Scientist: The surface this antibody Fv covers on the Rhodobacterales DUF1330 domain-containing protein is rich in acidic side chains, with hydrophobic spots among its helices, strands and loops.

The target is: MSDTNPVYMIVMLEIDDMPTFFEDYANPLQAIHARHGVEVLAATPAPTVLEGDYTKSFTVLLKFASAEVHAEWWADPDYQPLRKRRHELTNTDTSLAMVVPTFTP

The starting binder is: VH: QITLKESGPTLVKPTQTLTLTCTVSGFSLTFASVHWIRQPPGKALEWLGVILRIGITKYNAAFMSRLTITKDNSKNQVVLTMNNMDPVDTATYYCARTGQFKSWLDYWGQGTLVTVSS VL: DIQMTQSPSSLSASVGDRVTITCKASQDIGFLLAWYQQKPGKAPKLLIYDASKLQTGVPDRFSGSGYGTDFTFTISSLQPEDIATYFCQQSKAYPRTFGQGTKLEIK

Computed backbone of the complex, before any changes:
């Protein structure tokens, strides 16, 4: 079943060491983003918190052209060692990563 | 009480290898990263490298070829090894830490002056 | 590497004066900047982290501000014990890099 609507990935990370996270994960990830046409819509250590207690150290919003594109990106063999490194450099119990569909009322 | 203390030789001859030990107390090396920083007399601080709590090391490229940082969590020790010392390496050497999920150097050792001369 | 340029390199002021030191990063570092005080013969001591947050136990006459590339450190009313050299440091990337320091003296 093909879904041609964009999907979005929301990521909220508690990062152990910001420079190593960028060097070993986020920077090399950009080439994989380019390969799959992934758009980084937002990436910030300092979101404006309007309500609630938000203490994560990094917040990311990604756009994928479709659910299939996200699945291809997630399964990319070059991404797997990067995903492992991200788990080593983040608190996996308190960090969140989720894919949400385009809203269709 | 969180403390770090540098120990090792204070005089090294050119070409010799420097080995410094940072002994920590009041925290576990499994919850903090330890950095090595030096300060040549009258000059700016220079970051040498770090060993993260999980054992990953990162080095300043300017020193990478002659620099090794290791640790032993059970001994509360972080060890700096720097090969092929030269008189320009004369400096006060510090170890300092960052807490888990923090990026600033909140506790520093008192430093040890290492002089490199014949 | 991210270069940190501090000014002035030295400064002489009277007790009670307002003192301002600036630090400029060669590329955008967001809020990832710390300020340290180093007294003669002593290790650096953290004063300000994340550009503007005061470390526990540091007097509130010390403050910091800035975002991106331009940062300011202020002592609102200089005290005799504030004789020291002050350094900024970026914490966005390795190698961690420091400003060259500002030596502060009392007139």
């Amino acid at each position: 079943m093909s879904d041609t609507n964009p999907v979005y990935m929301i990521v909220m990370l508690e990062i152990d060491d910001m420079p190593t996270f960028f060097e070993d994960y986020a920077n090399p990830l950009q080439a994989i983003h380019a390969r799959h046409g992934v758009e980084v819509l937002a990436a910030t250590p300092a979101p404006t918190v309007l309500e609630g207690d938000y203490t994560k150290s990094f917040t990311v919003l990604l756009k994928f052209a479709s659910a299939e594109v996200h699945a291809e990106w997630w399964a990319d063999p070059d991404y797997q060692p990067l995903r492992k490194r991200r788990h080593e450099l983040t608190n996996t119990d308190t960090s969140l990563a989720m894919v949400v569909p385009t809203f269709t009322p | 009480q969180i403390t770090l203390k540098e120990s090792g030789p204070t005089l090294v001859k050119p070409t010799q290898t420097l080995t410094l030990t940072c002994t920590v107390s009041g925290f576990s090396l499994t919850f903090a990263s330890v950095h090595w920083i030096r300060q040549p007399p009258g000059k700016a601080l220079e970051w040498l490298g770090v060993i993260l709590r999980i054992g990953i090391t990162k080095y300043n490229a300017a020193f990478m070829s002659r620099l090794t940082i290791t640790k032993d969590n059970s001994k509360n020790q972080v060890v700096l090894t720097m090969n092929n010392m030269d008189p320009v390496d004369t400096a006060t050497y510090y170890c300092a830490r960052t807490g888990q999920f923090k990026s600033w150097l909140d506790y520093w050792g008192q430093g040890t002056l290492v002089t490199v001369s014949s | 590497d991210i270069q940190m340029t501090q000014s002035p390199s030295s400064l002489s002021a009277s007790v009670g004066d307002r003192v301002t030191i600036t630090c400029k990063a060669s590329q955008d570092i967001g809020f990832l900047l710390a300020w340290y005080q180093q007294k003669p013969g002593k290790a650096p001591k953290l004063l300000i982290y994340d550009a503007s947050k005061l470390q526990t136990g540091v007097p509130d006459r010390f403050s910091g501000s800035g975002y991106g590339t331009d940062f300011t450190f202020t002592i609102s009313s200089l005290q005799p014990e504030d004789i020291a050299t002050y350094f900024c440091q970026q914490s966005k990337a390795y190698p961690r890099t420091f400003g060259q320091g500002t030596k502060l003296e009392i007139k």

Colleague: HC and LC mark the binder's heavy and light chains, each numbered sequentially, and unmarked residues are the target's. All structures and outcomes here are computed predictions, plausible but untested by measurement.

Scientist: The opening round combines HC I56Y, HC K58Y and LC F31M. HC I56 rests against R85, HC K58 touches T20 and forms salt bridges with E23 and D24, and LC F31 meets A46. Which binds more strongly, this variant or the baseline, our best design so far?

Colleague: The baseline, by a wide predicted margin. The variant has no reliable pose. Losing the salt bridges may matter, but the three substitutions can't be separated.

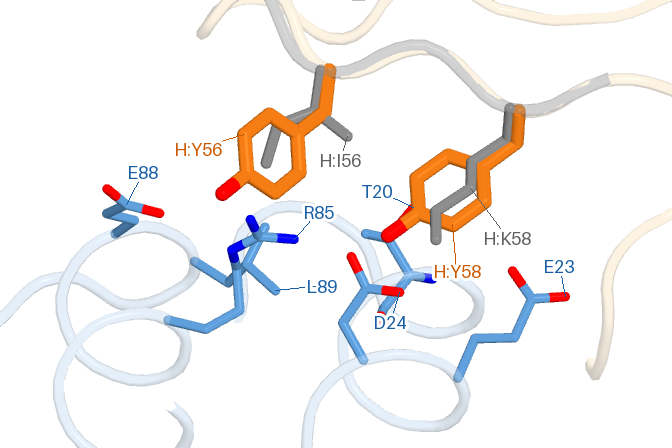
HC K58Y and HC I56Y overlaid on the earlier pose near E23, D24 and R85, with old side chains gray, new ones orange and target residues blue. Throughout, dashed lines are the polar contacts of just the one model drawn; a bond that most other predictions lack is treated as absent in the text.

Scientist: HC L52 lies against D17 and T20, while LC S91 and LC A93 graze P19. Does combining HC L52N, LC S91M and LC A93W gain or lose affinity?

Colleague: It is predicted to lose a great deal. No dependable pose emerges, so contacts can't identify the cause.

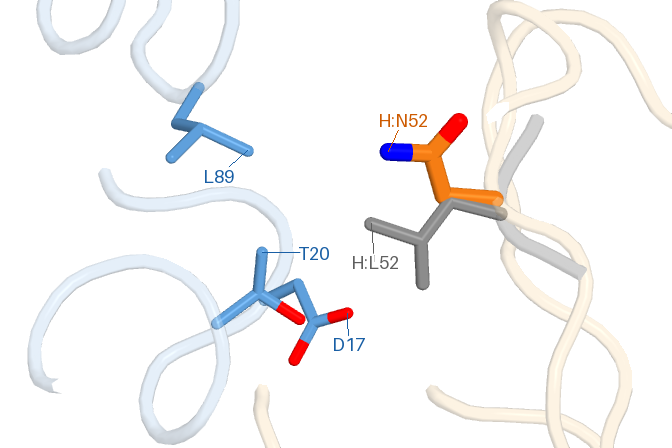
HC L52N beside D17, T20 and L89.

Scientist: Take HC R53W, HC I56L and LC S91T. The original residues respectively pair with D16, touch R85 and brush P19. Is binding tighter?

Colleague: No, it is modelled as much weaker, with no trustworthy placement. Tryptophan can't replace arginine's salt bridge, which is one possible cause.

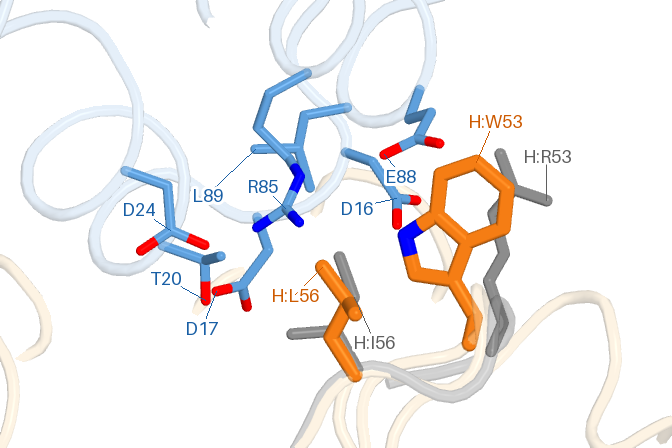
HC I56L and HC R53W overlaid on the earlier pose near D16, R85 and E88.

Scientist: HC K58H alone replaces the lysine spanning T20, E23 and D24. Is that a poorer binder?

Colleague: Yes, far poorer in the prediction, and its pose is uncertain. Histidine is shorter and mostly neutral, so the acidic pair probably needs a long, positive side chain. Tyrosine wasn't one either.

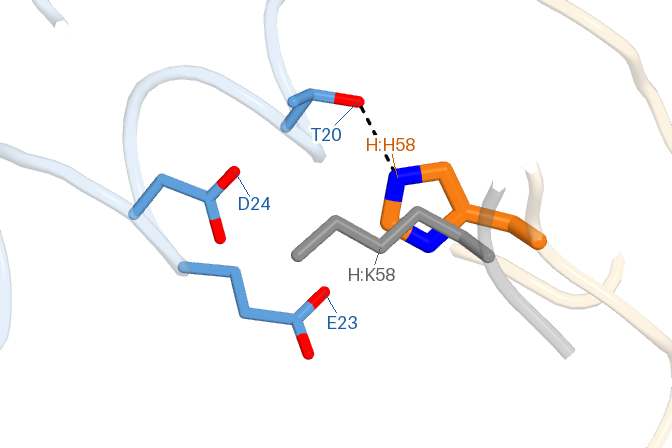
HC K58H beside T20, E23 and D24.

Scientist: Does LC S91Y, enlarging the serine that grazes P19, make the binder less effective?

Colleague: No, it is predicted to be more effective, and becomes the baseline. The tyrosine only brushes M18 and P19, but HC S103 and LC L32 now meet M18, the serine hydrogen-bonding to its backbone. HC K58 loses its packing against T20, as does LC Y94 against D17. The ring may help indirectly, by settling neighbouring loops.

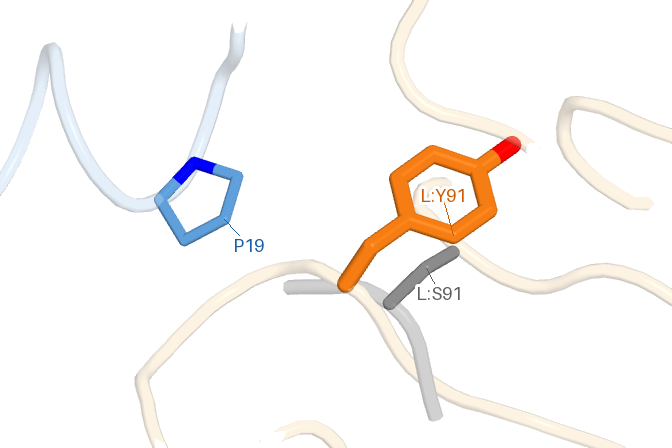
LC S91Y beside P19.

Scientist: HC F101 covers E14, I15, D16, T90 and N91, and both it and HC K102 hydrogen-bond to D16 through their backbones. LC Y94 hydrogen-bonds to D17 and T20 and touches P19. How does HC F101R with HC K102V and LC Y94N rank against the baseline?

Colleague: They look about equivalent in the model, so the baseline stays. The arginine keeps only E14 and N91, the valine skims I15 and D16, and the asparagine keeps P19. HC K58 regains T20. The contacts don't explain why so many losses cost so little.

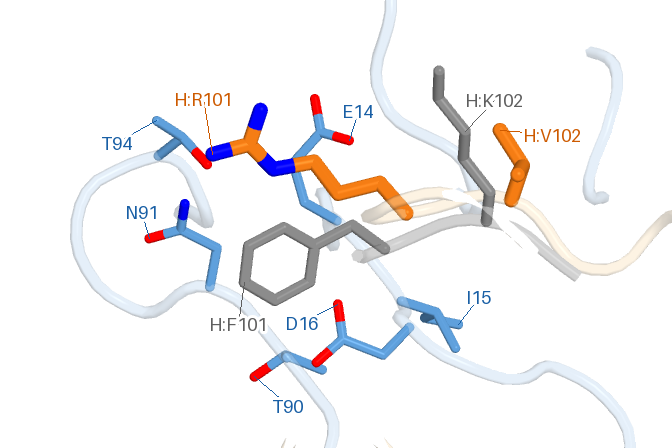
HC F101R and HC K102V near E14, I15, D16 and N91.

Scientist: HC R53V replaces just the arginine paired with D16. Is affinity gained or lost?

Colleague: Predicted affinity falls sharply, and no reliable pose remains. Valine has neither the reach nor the charge for that salt bridge, which likely explains the drop.

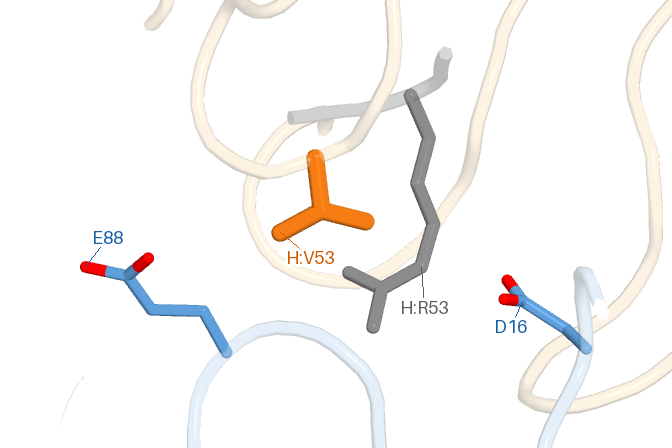
HC R53V near D16 and E88.

Scientist: HC S103 sits against M18 and hydrogen-bonds to its backbone. Does HC S103A bind more tightly?

Colleague: No, far less tightly, as modelled. Alanine makes no lasting contact. LC L32 leaves M18, LC K92 leaves F22, and LC Y94 loses its bond to T20, although some packing returns at D17 and T20. The serine hydroxyl probably anchors the surrounding arrangement.

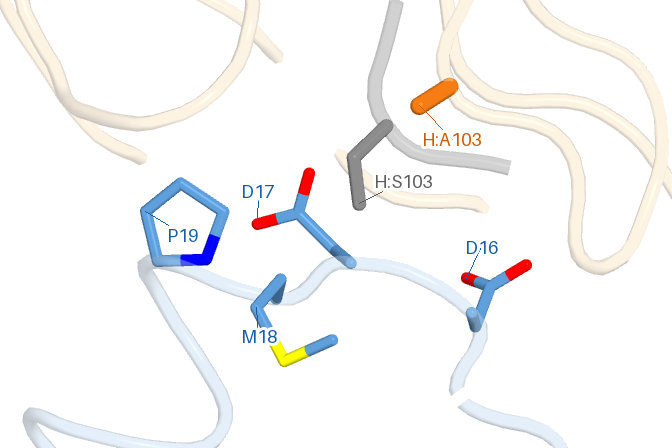
HC S103A near D17, M18 and P19.

Scientist: LC Y94N alone replaces the tyrosine contacting D17, P19 and T20. Is it a poorer binder?

Colleague: No, it is predicted to be better, and joins LC S91Y in the baseline. Asparagine keeps P19 but drops both hydrogen bonds, while LC R96 comes against P19. Perhaps the smaller side chain lets the loop fit more closely.

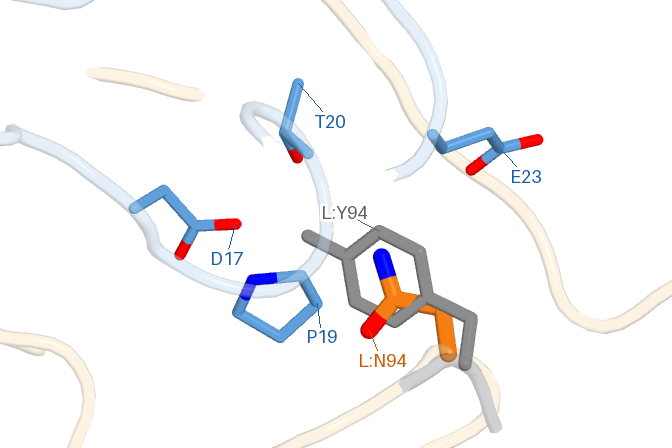
LC Y94N among D17, P19, T20 and E23.

Scientist: LC L32 now just skims M18 and F22, LC A93 grazes P19, and LC R96 touches P19 and salt-bridges D17. Do LC L32I, LC A93L and LC R96Y together make binding less effective?

Colleague: Yes, much less in the prediction. The new residues meet P45, F22 and P19 respectively, but the salt bridge goes, as does HC S103's packing against M18. The added hydrophobic contact apparently can't compensate.

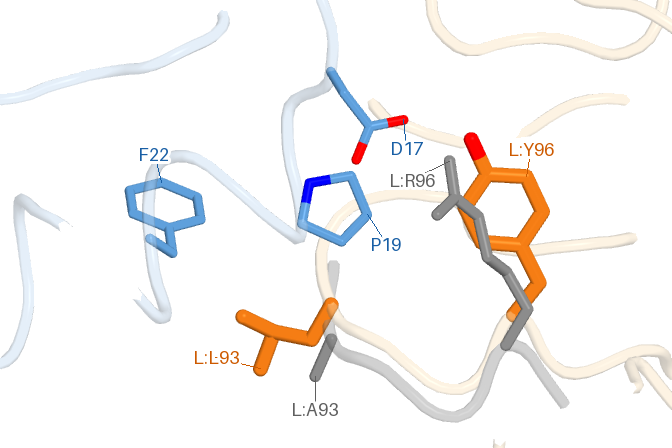
LC R96Y and LC A93L near D17, P19 and F22.

Scientist: Rank HC R53Y, which puts a ring in place of D16's arginine partner, against the baseline.

Colleague: The baseline is predicted to be far stronger, and the variant can't be placed with confidence. Tyrosine, valine and tryptophan all lack positive charge, suggesting that bulk is no substitute here.

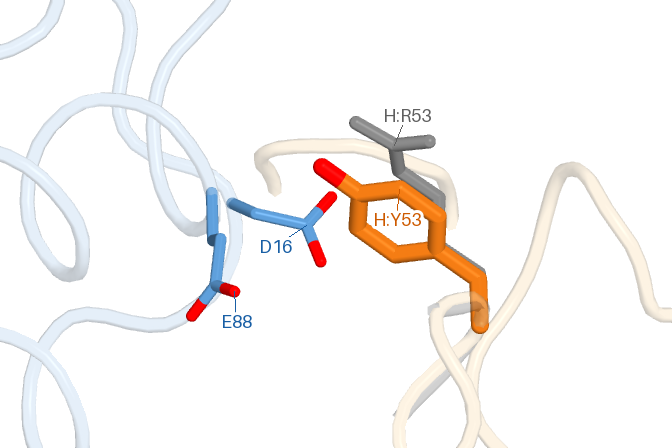
HC R53Y overlaid on the earlier pose near D16 and E88.

Scientist: HC I56 touches R85, HC F101 covers the patch around I15 and N91, and LC F31 rests on P45 and A46. Do HC I56D, HC F101Y and LC F31W together gain or lose affinity?

Colleague: Neither; computed affinity is about unchanged, so none is kept. Aspartate salt-bridges R85 but sits near the like-charged E88, which HC I54 stops touching. Those effects may cancel. Tyrosine preserves phenylalanine's contacts, and tryptophan keeps only A46.

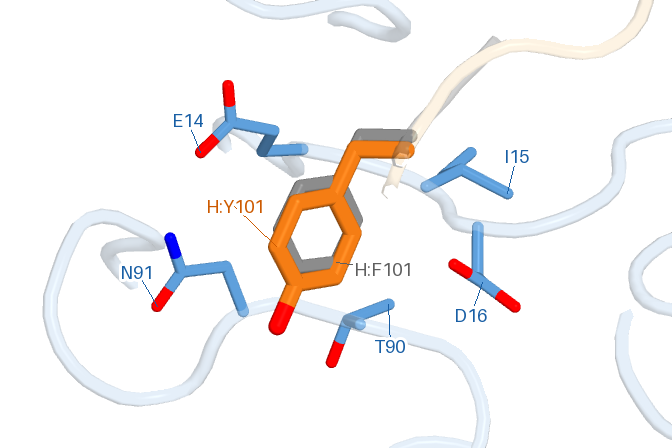
HC F101Y beside E14, I15, D16, T90 and N91.

Scientist: Does HC F101Y alone, on that same patch, bind more tightly?

Colleague: No, about as tightly in the model, and the baseline stands. It loses T90 but retains the rest, including the backbone bond to D16. The extra hydroxyl seems to add little.

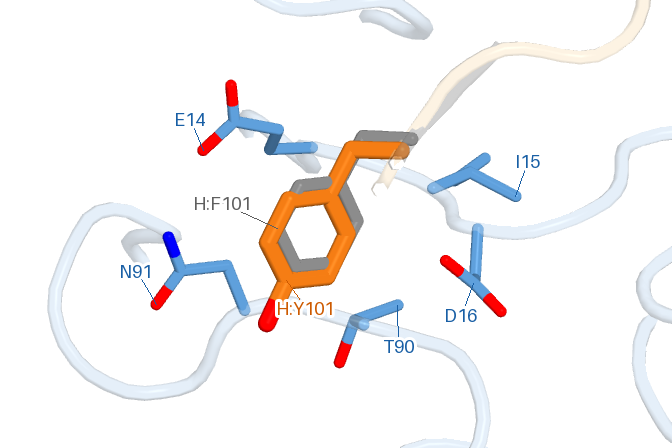
HC F101Y near E14, D16 and T90.

Scientist: HC R53E, HC F101P and LC R96Y replace two partners of D16 and the arginine paired with D17. Is this a poorer binder?

Colleague: Yes, it is expected to be far poorer, with no dependable pose. Glutamate would face another acid, proline lacks a backbone NH, and tyrosine can't form a salt bridge. Any of these could contribute.

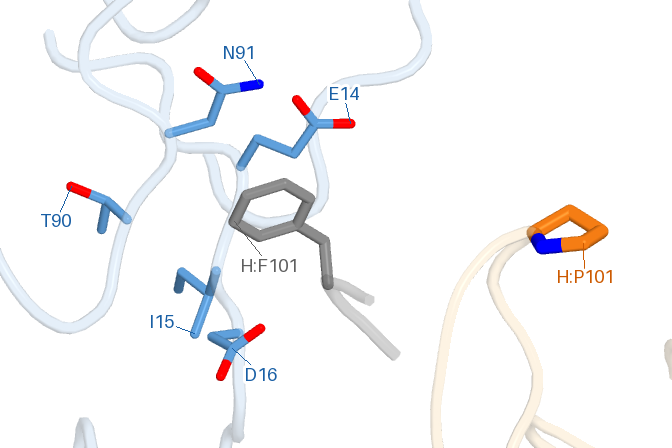
HC F101P overlaid on the earlier pose near E14, D16 and N91.

Scientist: Does LC F31E, replacing the ring on P45 and A46, make binding less effective?

Colleague: No, it is predicted to be about equally effective, and isn't carried forward. Glutamate keeps P45 alone, so an aromatic ring seems dispensable here.

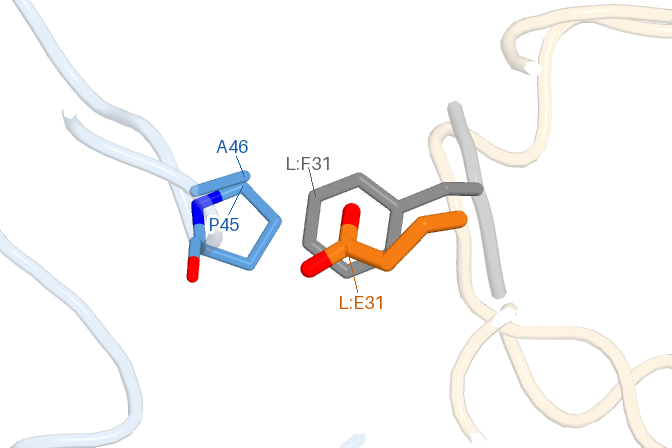
LC F31E beside P45 and A46.

Scientist: HC S33 grazes D16, LC G30 has no stable contact, and LC F31 lies on P45 and A46. How does HC S33N with LC G30M and LC F31N rank?

Colleague: The variant is predicted to be far stronger and becomes the baseline. HC N33 hydrogen-bonds to D16, LC M30 nestles against F22, P45 and F58, and LC N31 keeps P45. Flexible methionine plausibly suits that hydrophobic cluster, and asparagine reaches farther than serine, but no single substitution can take the credit.

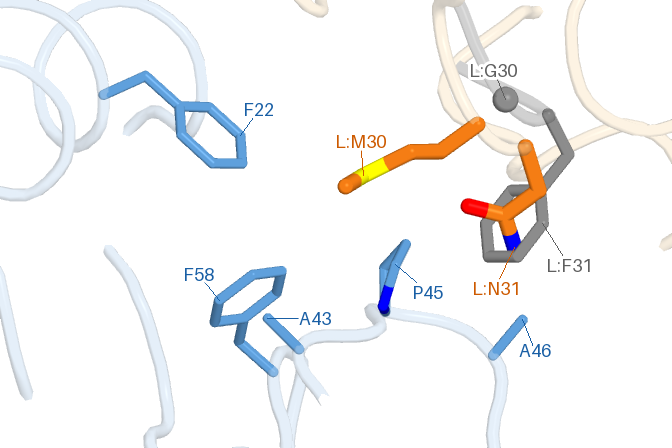
LC F31N and LC G30M near F22, P45, A46 and F58.

Scientist: HC Q100 only brushes D16. Does HC Q100A gain or lose affinity?

Colleague: Neither appreciably, by prediction, so the baseline holds. Alanine still brushes D16, while LC N31 loses P45. The glutamine side chain probably contributes little.

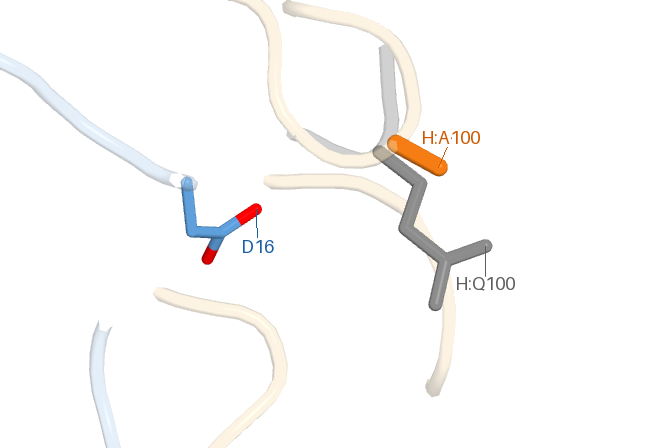
HC Q100A beside D16.

Scientist: Which design is best overall?

Colleague: The one carrying HC S33N, LC G30M, LC F31N, LC S91Y and LC Y94N. It has a confidently modelled interface and is predicted to bind far better than the start.

Its sequence is: VH: QITLKESGPTLVKPTQTLTLTCTVSGFSLTFANVHWIRQPPGKALEWLGVILRIGITKYNAAFMSRLTITKDNSKNQVVLTMNNMDPVDTATYYCARTGQFKSWLDYWGQGTLVTVSS VL: DIQMTQSPSSLSASVGDRVTITCKASQDIMNLLAWYQQKPGKAPKLLIYDASKLQTGVPDRFSGSGYGTDFTFTISSLQPEDIATYFCQQYKANPRTFGQGTKLEIK

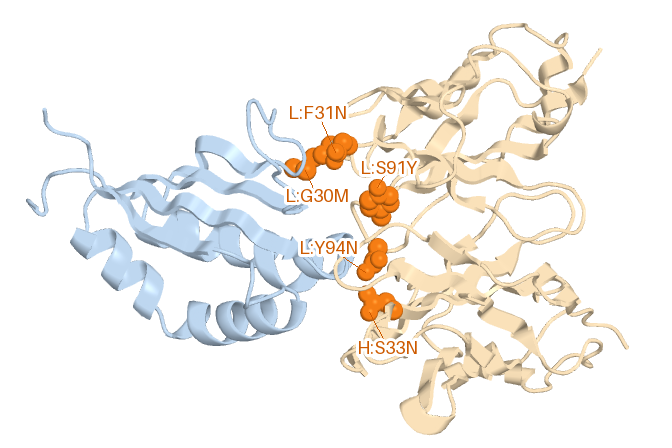
The final complex, with the target pale blue, the binder pale orange and side chains that differ from the start as orange spheres.

Scientist: So what does this target want from a binder?

Colleague: The predictions favor long, positive side chains facing its acids: HC R53 at D16, HC K58 at E23 and D24, and probably LC R96 at D17, though that position only changed alongside others. They also favor a small hydroxyl at HC S103 for the backbone of M18. Around P19, they prefer a ring at LC Y91 and a compact amide at LC N94, which hydrogen-bonds to E23 in the final design.

A hydrogen-bond donor at HC N33, a hydrophobic side chain at LC M30 and the small polar LC N31 are favored as a group. HC F101 provides broad contact but accepts tyrosine, while HC position 100 and LC position 31 appear tolerant. The changes to avoid are those that remove the positive charges or the serine hydroxyl, even when the replacement offers more bulk.